Engineer: This site on nicotinamide-nucleotide amidase from Betaproteobacteria is mostly helical, with hydrophobic side chains lying between charged ones. A binder has to cover the oily surface while accommodating those charges.

The target sequence is: MTAVPGSSAWYERGYITYSNAAKREMLGVQQATLDRYGAVSPQTAQEMAIGALNRSHAQISVSITGIAGPDGGTATKPVGMVCFAWAAQDDLVQQETRYFTGDREAVRRQAVATALQGILRILDNATAVA

The starting 88-residue minibinder is: SEEEAERRIFEASRRRAREVIEELRSGGSRSELEKARRVMRFLFELWKAVLLGGEPSLTPRAKTRLFVRAAREFLRAYLRLMEEEARQ

Folding the sequences together gives this model.
Amino acid sequence: MTAVPGSSAWYERGYITYSNAAKREMLGVQQATLDRYGAVSPQTAQEMAIGALNRSHAQISVSITGIAGPDGGTATKPVGMVCFAWAAQDDLVQQETRYFTGDREAVRRQAVATALQGILRILDNATAVA
Amino acid sequence: SEEEAERRIFEASRRRAREVIEELRSGGSRSELEKARRVMRFLFELWKAVLLGGEPSLTPRAKTRLFVRAAREFLRAYLRLMEEEARQ
């Protein structure tokens, strides 16, 4: 199953965790990144997306790490903060940080929409590379 | 012809995409993550059907173009569905 192309392996496996050990062991996120920037950060999201791409042989990957609430926020990382990264073949990496409003389900819905919009953006650019 | 094969495969992809959108619309008990997983599984199924399907009339470039067209249309339809559900 893990040899199957595409970015769906990350979502289908449920790598959305608060556990730093899982991020390191499953996706190859470096301990220094987690120590310096935290699990919810652009840097961690980027390493998650690259790790998912490399481990799955996928053509496109997306990572989402964030704080949907109602708990878990801090002064510098409030509830609603979500970091995204997209990785694709040929060293394409994009990242985005958003601050969503609403309850936990609204934050998750907006995060899913943002992740899919990023995949669409990469697909739109694929004909320019080919 | 390549044009005929591309048209045929694209229309088949559109029919399948519409079926998946209706499945997601009627599956109101699914969580947002479960729906997202179904979306990603369809994109993978589409990728396999188009790029690995062995259609001799299509070049790899034409297969890529076909996949991108079908995937874009599907994702836009799903994002519209999400927007509609958020307004309810």

Analyst: Every structure and outcome here comes from computational prediction of the interface, and none from measurement. Each step modifies the best design so far, called the parent sequence.

Engineer: The first step changes the binder's E to W at position 32 and M to W at position 40 in helix 2, plus L to F at position 75 in helix 3. E32 forms a salt bridge with target R109, M40 touches target Y11 and I119, and L75 meets target L116 and L120. Is this predicted to strengthen or weaken binding?

Analyst: Predicted to weaken it. The variant has no reliable placement. The larger rings may crowd the interface, but none can be blamed individually.

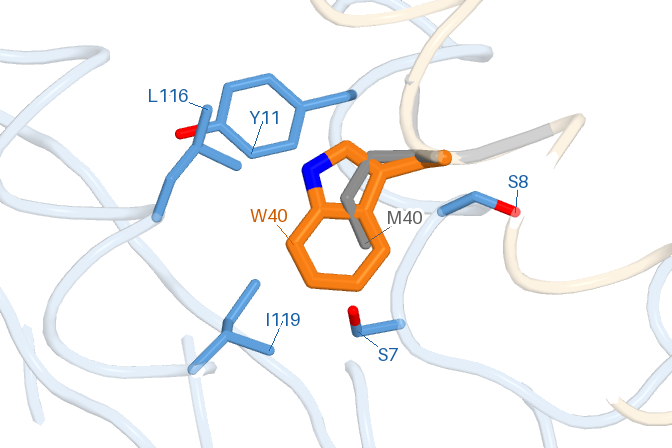
M to W at position 40, overlaid on the parent pose, with the old side chain gray, the new one orange, and target residues including Y11 and I119 blue. Each close-up shows one of several predicted models, with close polar atoms joined by dashes; the discussion ignores those that don't recur across predictions.

Engineer: In helix 3, R72 lies against target L120 and pairs with target D124. Is R to M at position 72 predicted to bind better, worse or the same?

Analyst: Worse, with no dependable pose. Methionine cannot form the salt bridge, which probably accounts for the loss.

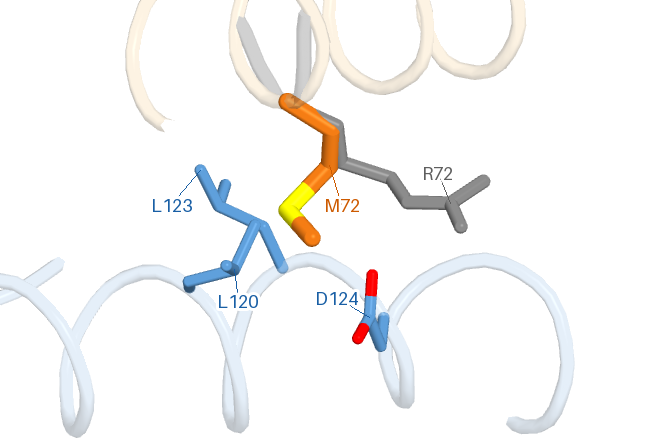
R to M at position 72, overlaid on the parent pose beside target L120, L123 and D124.

Engineer: Further along, M82 rests on target R109, V112 and A113. Would you expect M to F at position 82 to loosen the hold?

Analyst: Yes, the predicted hold loosens, and the placement becomes uncertain. A rigid ring may not fit where flexible methionine does.

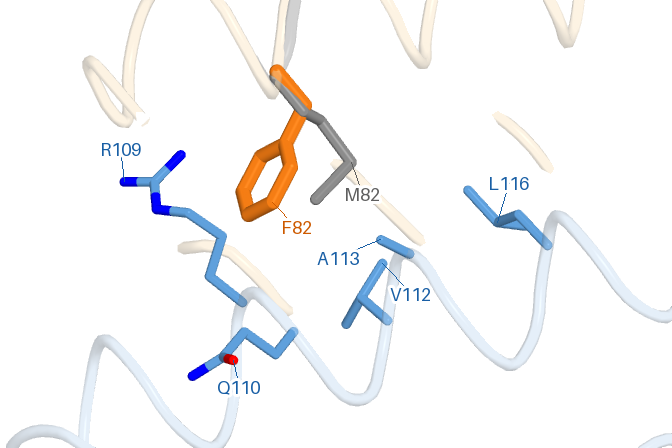
M to F at position 82, overlaid on the parent pose near target R109, V112 and A113.

Engineer: V39 in helix 2 touches target L116. How does V to L at position 39 alter the interaction?

Analyst: It leaves the predicted interaction about the same, so the parent sequence stays. L39 still touches L116, but the pose shifts. R72 gains a hydrogen bond to target T127, while L33, A36 and M40 lose target I16, V112 and I119, respectively. These effects may cancel.

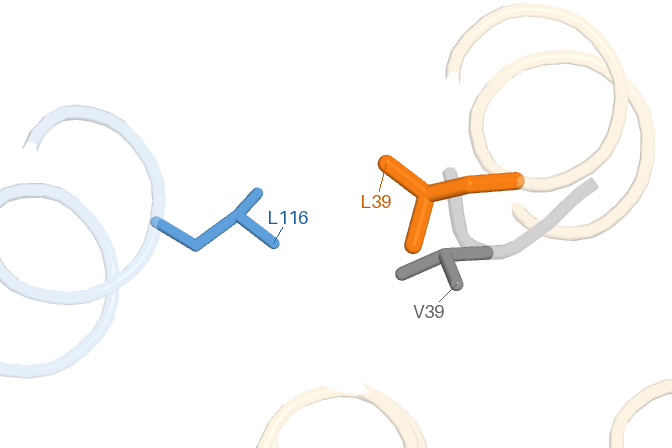
V to L at position 39, beside target L116.

Engineer: Next come E to D at position 32, the partner of target R109, and A to G at position 71, which grazes target L123. Does predicted binding strengthen or weaken?

Analyst: It weakens, and no clear pose emerges. Aspartate may be too short for the salt bridge, or glycine may destabilize helix 3.

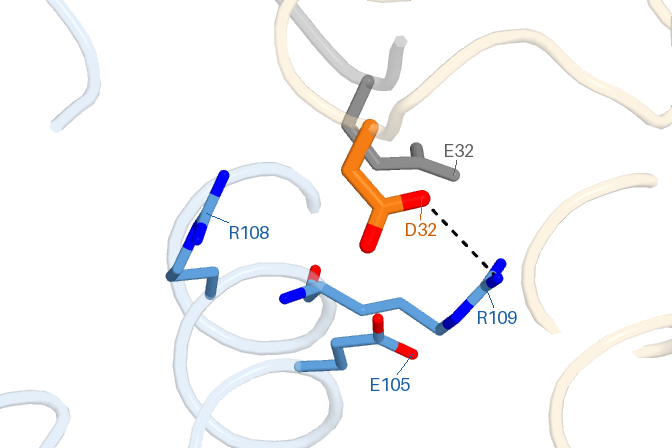
E to D at position 32, near target E105, R108 and R109.

Engineer: Take R to E at position 41, L to F at position 75 and L to S at position 79. On the target, R41 brushes E12, L75 covers L116 and L120, and L79 meets A113 and Q117. Better, worse or the same?

Analyst: Predicted to be worse, without a trustworthy pose. Charge repulsion, crowding and lost hydrophobic contact are all plausible, and this step cannot separate them.

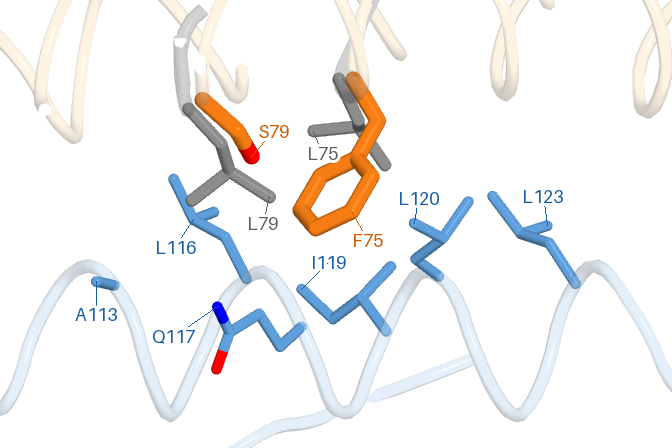
L to F at position 75 and L to S at position 79, overlaid on the parent pose near target A113, L116, Q117 and L120.

Engineer: Y78 in helix 3 leans on target L116. Should Y to L at position 78 loosen the hold?

Analyst: Yes, it is expected to, and the binding geometry is unresolved. Leucine may lack the ring's reach and broad face.

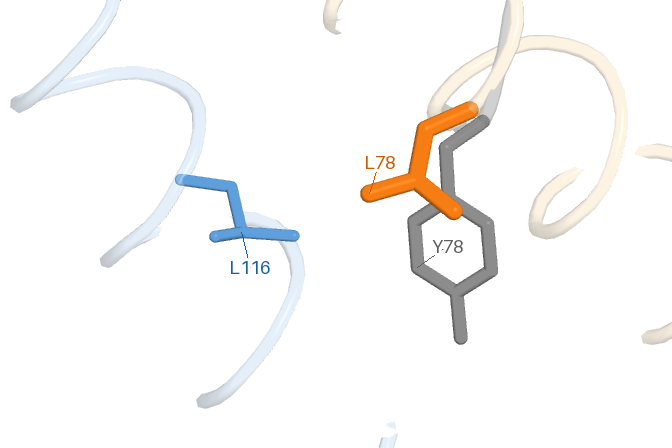
Y to L at position 78, overlaid on the parent pose beside target L116.

Engineer: R37 in helix 2 only skims target Y11. State how R to F at position 37 alters the interaction.

Analyst: The predicted interaction is enhanced, and this becomes the parent sequence. F37 makes no lasting target contact, and L33 loses target I16, so the contacts do not explain the gain.

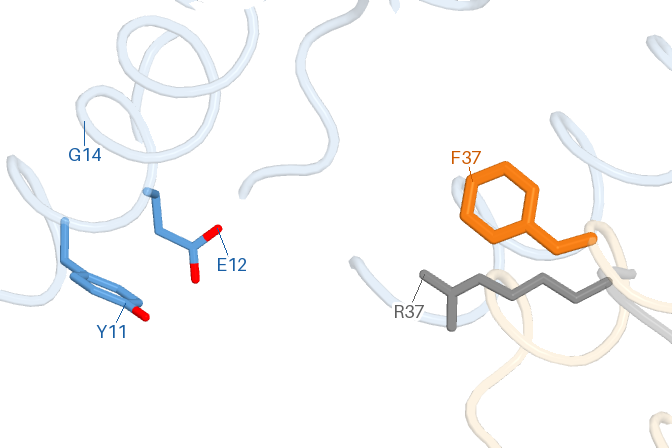
R to F at position 37, near target Y11, E12 and G14.

Engineer: L79 sits against target A113 and Q117. Is L to D at position 79 predicted to strengthen or weaken binding?

Analyst: To weaken it greatly, leaving no reliable pose. Burying a carboxylate in place of leucine probably costs hydration without supplying a charge partner.

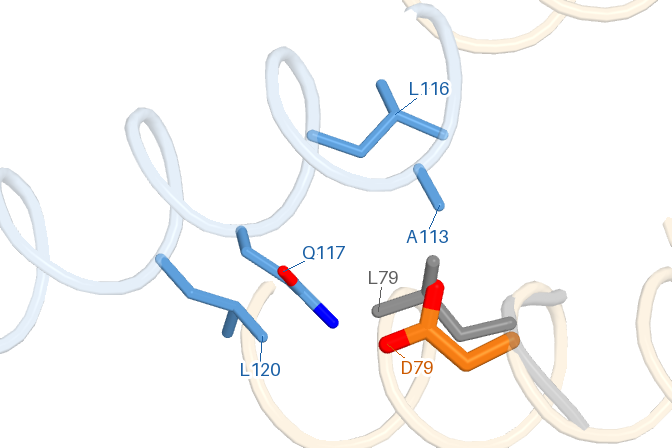
L to D at position 79, overlaid on the parent pose near target A113 and Q117.

Engineer: Now F to M at position 44 in helix 2 accompanies E to R at position 83 in helix 3. Neither original residue consistently touches the target. Better, worse or the same?

Analyst: Far worse in the prediction. Neither new residue makes steady contact, but the binder shifts and the backbone hydrogen bond between M82 and target R109 disappears. The effect seems indirect and could come from either substitution.

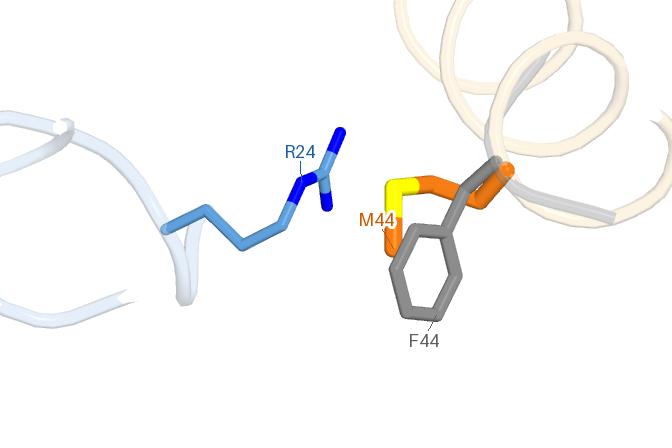
F to M at position 44, with the parent overlaid on the new pose near target R24.

Engineer: Would F to L at position 44 alone loosen the hold, given that F44 has no stable target contact?

Analyst: Yes, the modelled hold loosens sharply, with no convincing placement. Direct contacts do not explain this sensitivity.

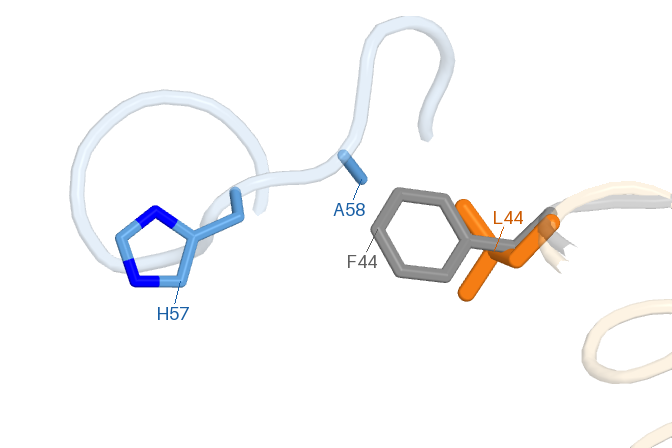
F to L at position 44, overlaid on the parent pose near target H57 and A58.

Engineer: In helix 2, E32 pairs with target R109 and W47 rests on target Q59. How do E to W at position 32 and W to Y at position 47 alter the interaction?

Analyst: The computed interaction is greatly diminished and the pose uncertain. Losing the salt bridge, adding bulk at 32 or shrinking the ring at 47 could each contribute.

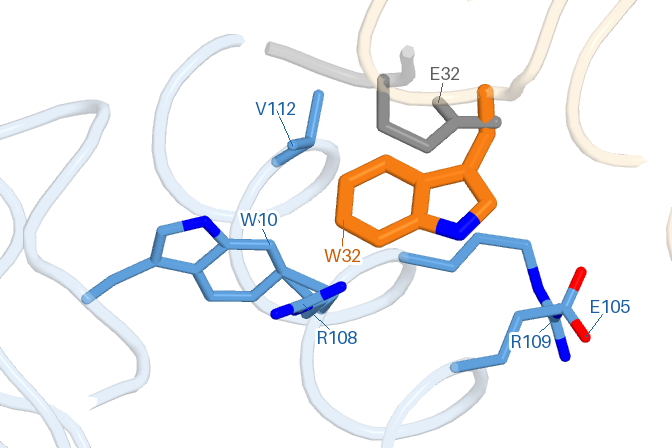
E to W at position 32, near target E105, R108, R109 and V112.

Engineer: Consider F to W at position 44 with R to L at position 72. F44 lacks a steady partner, while R72 engages target L120 and D124. Stronger or weaker?

Analyst: Predicted binding is much weaker, with no settled pose. As with methionine at 72, losing the salt bridge is a plausible cause, though W44 may also matter.

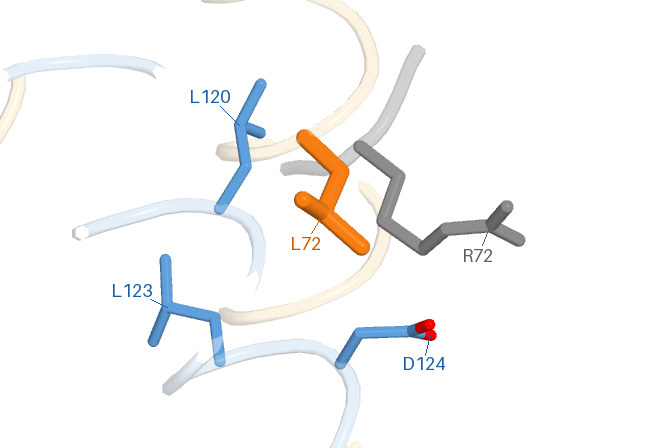
R to L at position 72, near target L120, L123 and D124.

Engineer: In helix 3, F67 grazes target L123, and V68 contacts target L123 and T127. Are F to Y at position 67 and V to L at position 68 better, worse or the same?

Analyst: Predicted to be better, and both enter the parent sequence. Y67 hydrogen-bonds to target W10, and L68 reaches target A126. R72 adds packing against target D124 and T127, plus a hydrogen bond to T127. The pair may seat this helix more closely, though neither earns separate credit.

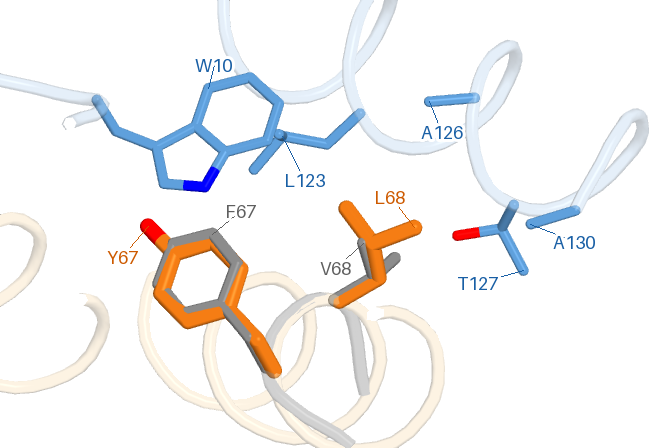
F to Y at position 67 and V to L at position 68, with the parent overlaid on the new pose near target W10, L123, A126 and T127.

Engineer: R38 in helix 2 has no persistent target contact. Would you expect R to I at position 38 to loosen the hold?

Analyst: Yes, the predicted hold is far looser. I38 makes no steady contact either, but the binder moves. E32 gains packing and a backbone hydrogen bond with target E105, bringing like charges together, while V39, M40 and L68 lose target L116, I119 and A126, respectively. That exchange probably explains the decline.

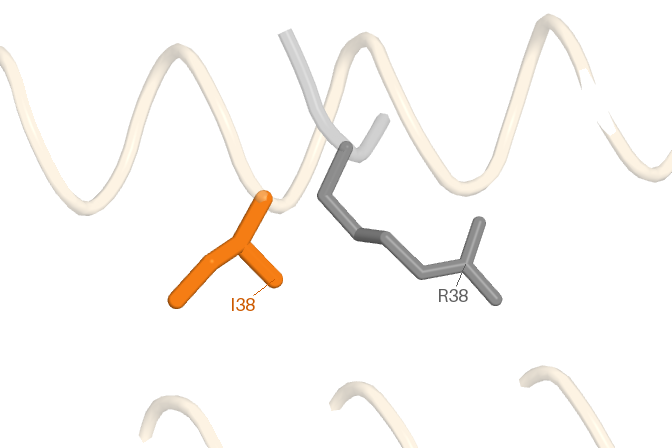
R to I at position 38, with no target residue close enough to draw.

Engineer: A71 lightly touches target L123. State how A to P at position 71 alters the interaction.

Analyst: It is predicted to be severely diminished, with no dependable placement. Proline lacks the backbone hydrogen a helix needs and probably distorts helix 3.

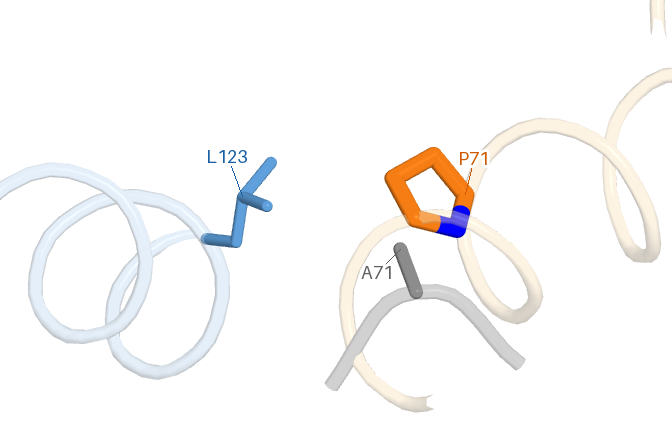
A to P at position 71, beside target L123.

Engineer: R65 in helix 3 has no regular target partner. Is R to M at position 65 predicted to strengthen or weaken binding?

Analyst: To weaken it. M65 reaches target A130, but R72 loses its hydrogen bond to target T127. The new contact may be worth less than the lost one.

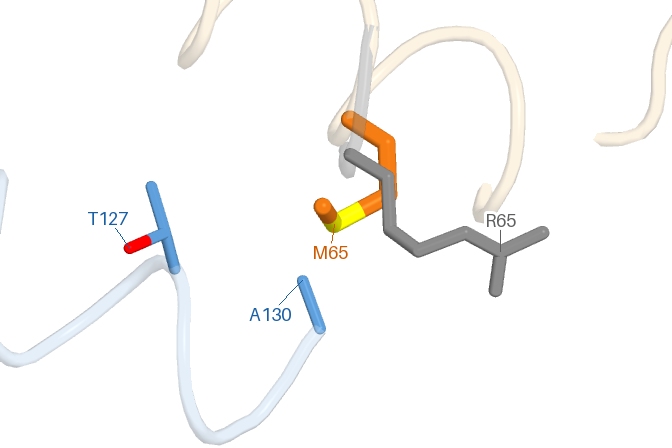
R to M at position 65, near target T127 and A130.

Engineer: In the current parent sequence, F44 lies against target Y11. Is G in its place, F to G at position 44, better, worse or the same?

Analyst: Predicted to be better, so it is carried forward. G44 has no steady target contact, leaving the reason unclear. Removing the side chain might free space that leucine, methionine and tryptophan still fill, but those variants had a different parent sequence, and only leucine came alone.

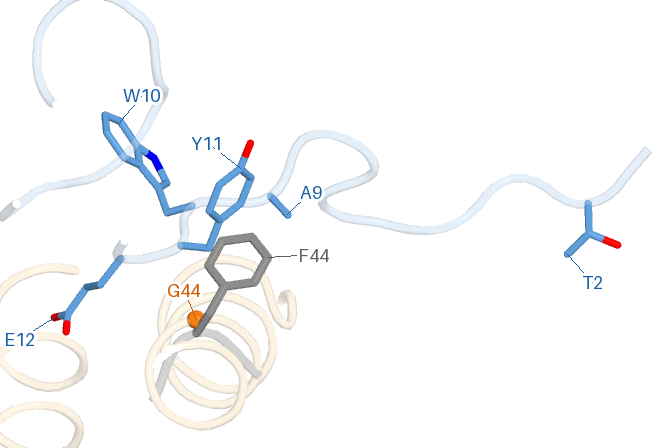
F to G at position 44, near target W10, Y11 and E12.

Engineer: Now take E to H at position 32, L to F at position 33 and Y to F at position 67. E32 pairs with target R109, L33 again touches target I16, and Y67 no longer has a steady contact. Would you expect a looser hold?

Analyst: No, the predicted hold tightens, and all three are kept. In a shifted pose, H32 hydrogen-bonds to target E105 and lies against E105, R108, R109 and V112. F33 covers target I16, R108 and V112, while F67 just brushes target L123. The rings at 32 and 33 may more than repay the lost salt bridge, but no substitution is isolated.

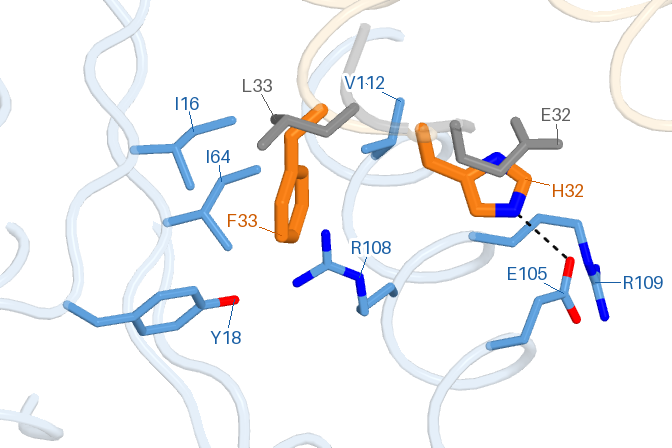
E to H at position 32 and L to F at position 33, near target I16, E105, R108, R109 and V112.

Engineer: Which design is best overall?

Analyst: That latest one, with a confidently modelled interface and far better predicted binding than the start. It carries H32, F33, F37, G44 and L68, with position 67 back to phenylalanine.

Its sequence is: SEEEAERRIFEASRRRAREVIEELRSGGSRSHFEKAFRVMRFLGELWKAVLLGGEPSLTPRAKTRLFLRAAREFLRAYLRLMEEEARQ

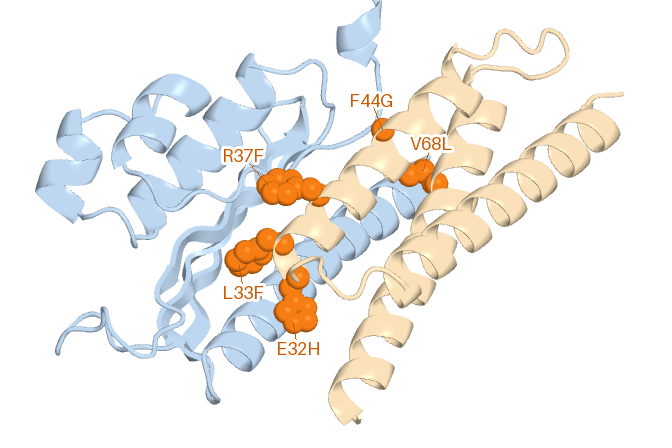
The whole final complex, with the target pale blue, the binder pale orange, and side chains that differ from the start as orange spheres.

Engineer: What does this target want from a binder?

Analyst: The predictions favor a hydrophobic face on two helices. Binder A36, V39, M40, L75, Y78, L79 and M82 cover the target strip around V112, A113, L116, I119 and L120, with a ring favored at 78, a nonpolar side chain at 79 and a flexible one at 82.

At one end, they favor arginine at 72, which joins binder R76 in pairing with target D124, while L68 covers target L123, A126 and T127. At the other, the best design has a hydrogen-bonding ring at 32 facing target E105 and a hydrophobic ring at 33 against target I16. Phenylalanine at 37 and glycine at 44 are also favored, for reasons the contacts leave open.

The predictions argue against charge at 79, losing the charge at 72, a rigid ring at 82 and proline at 71. Tryptophan at 32 and phenylalanine at 75 are suspect, though they appear only in combinations. Positions without steady contacts, such as 38 and 65, also need care, since changing them can disturb the modelled interface elsewhere.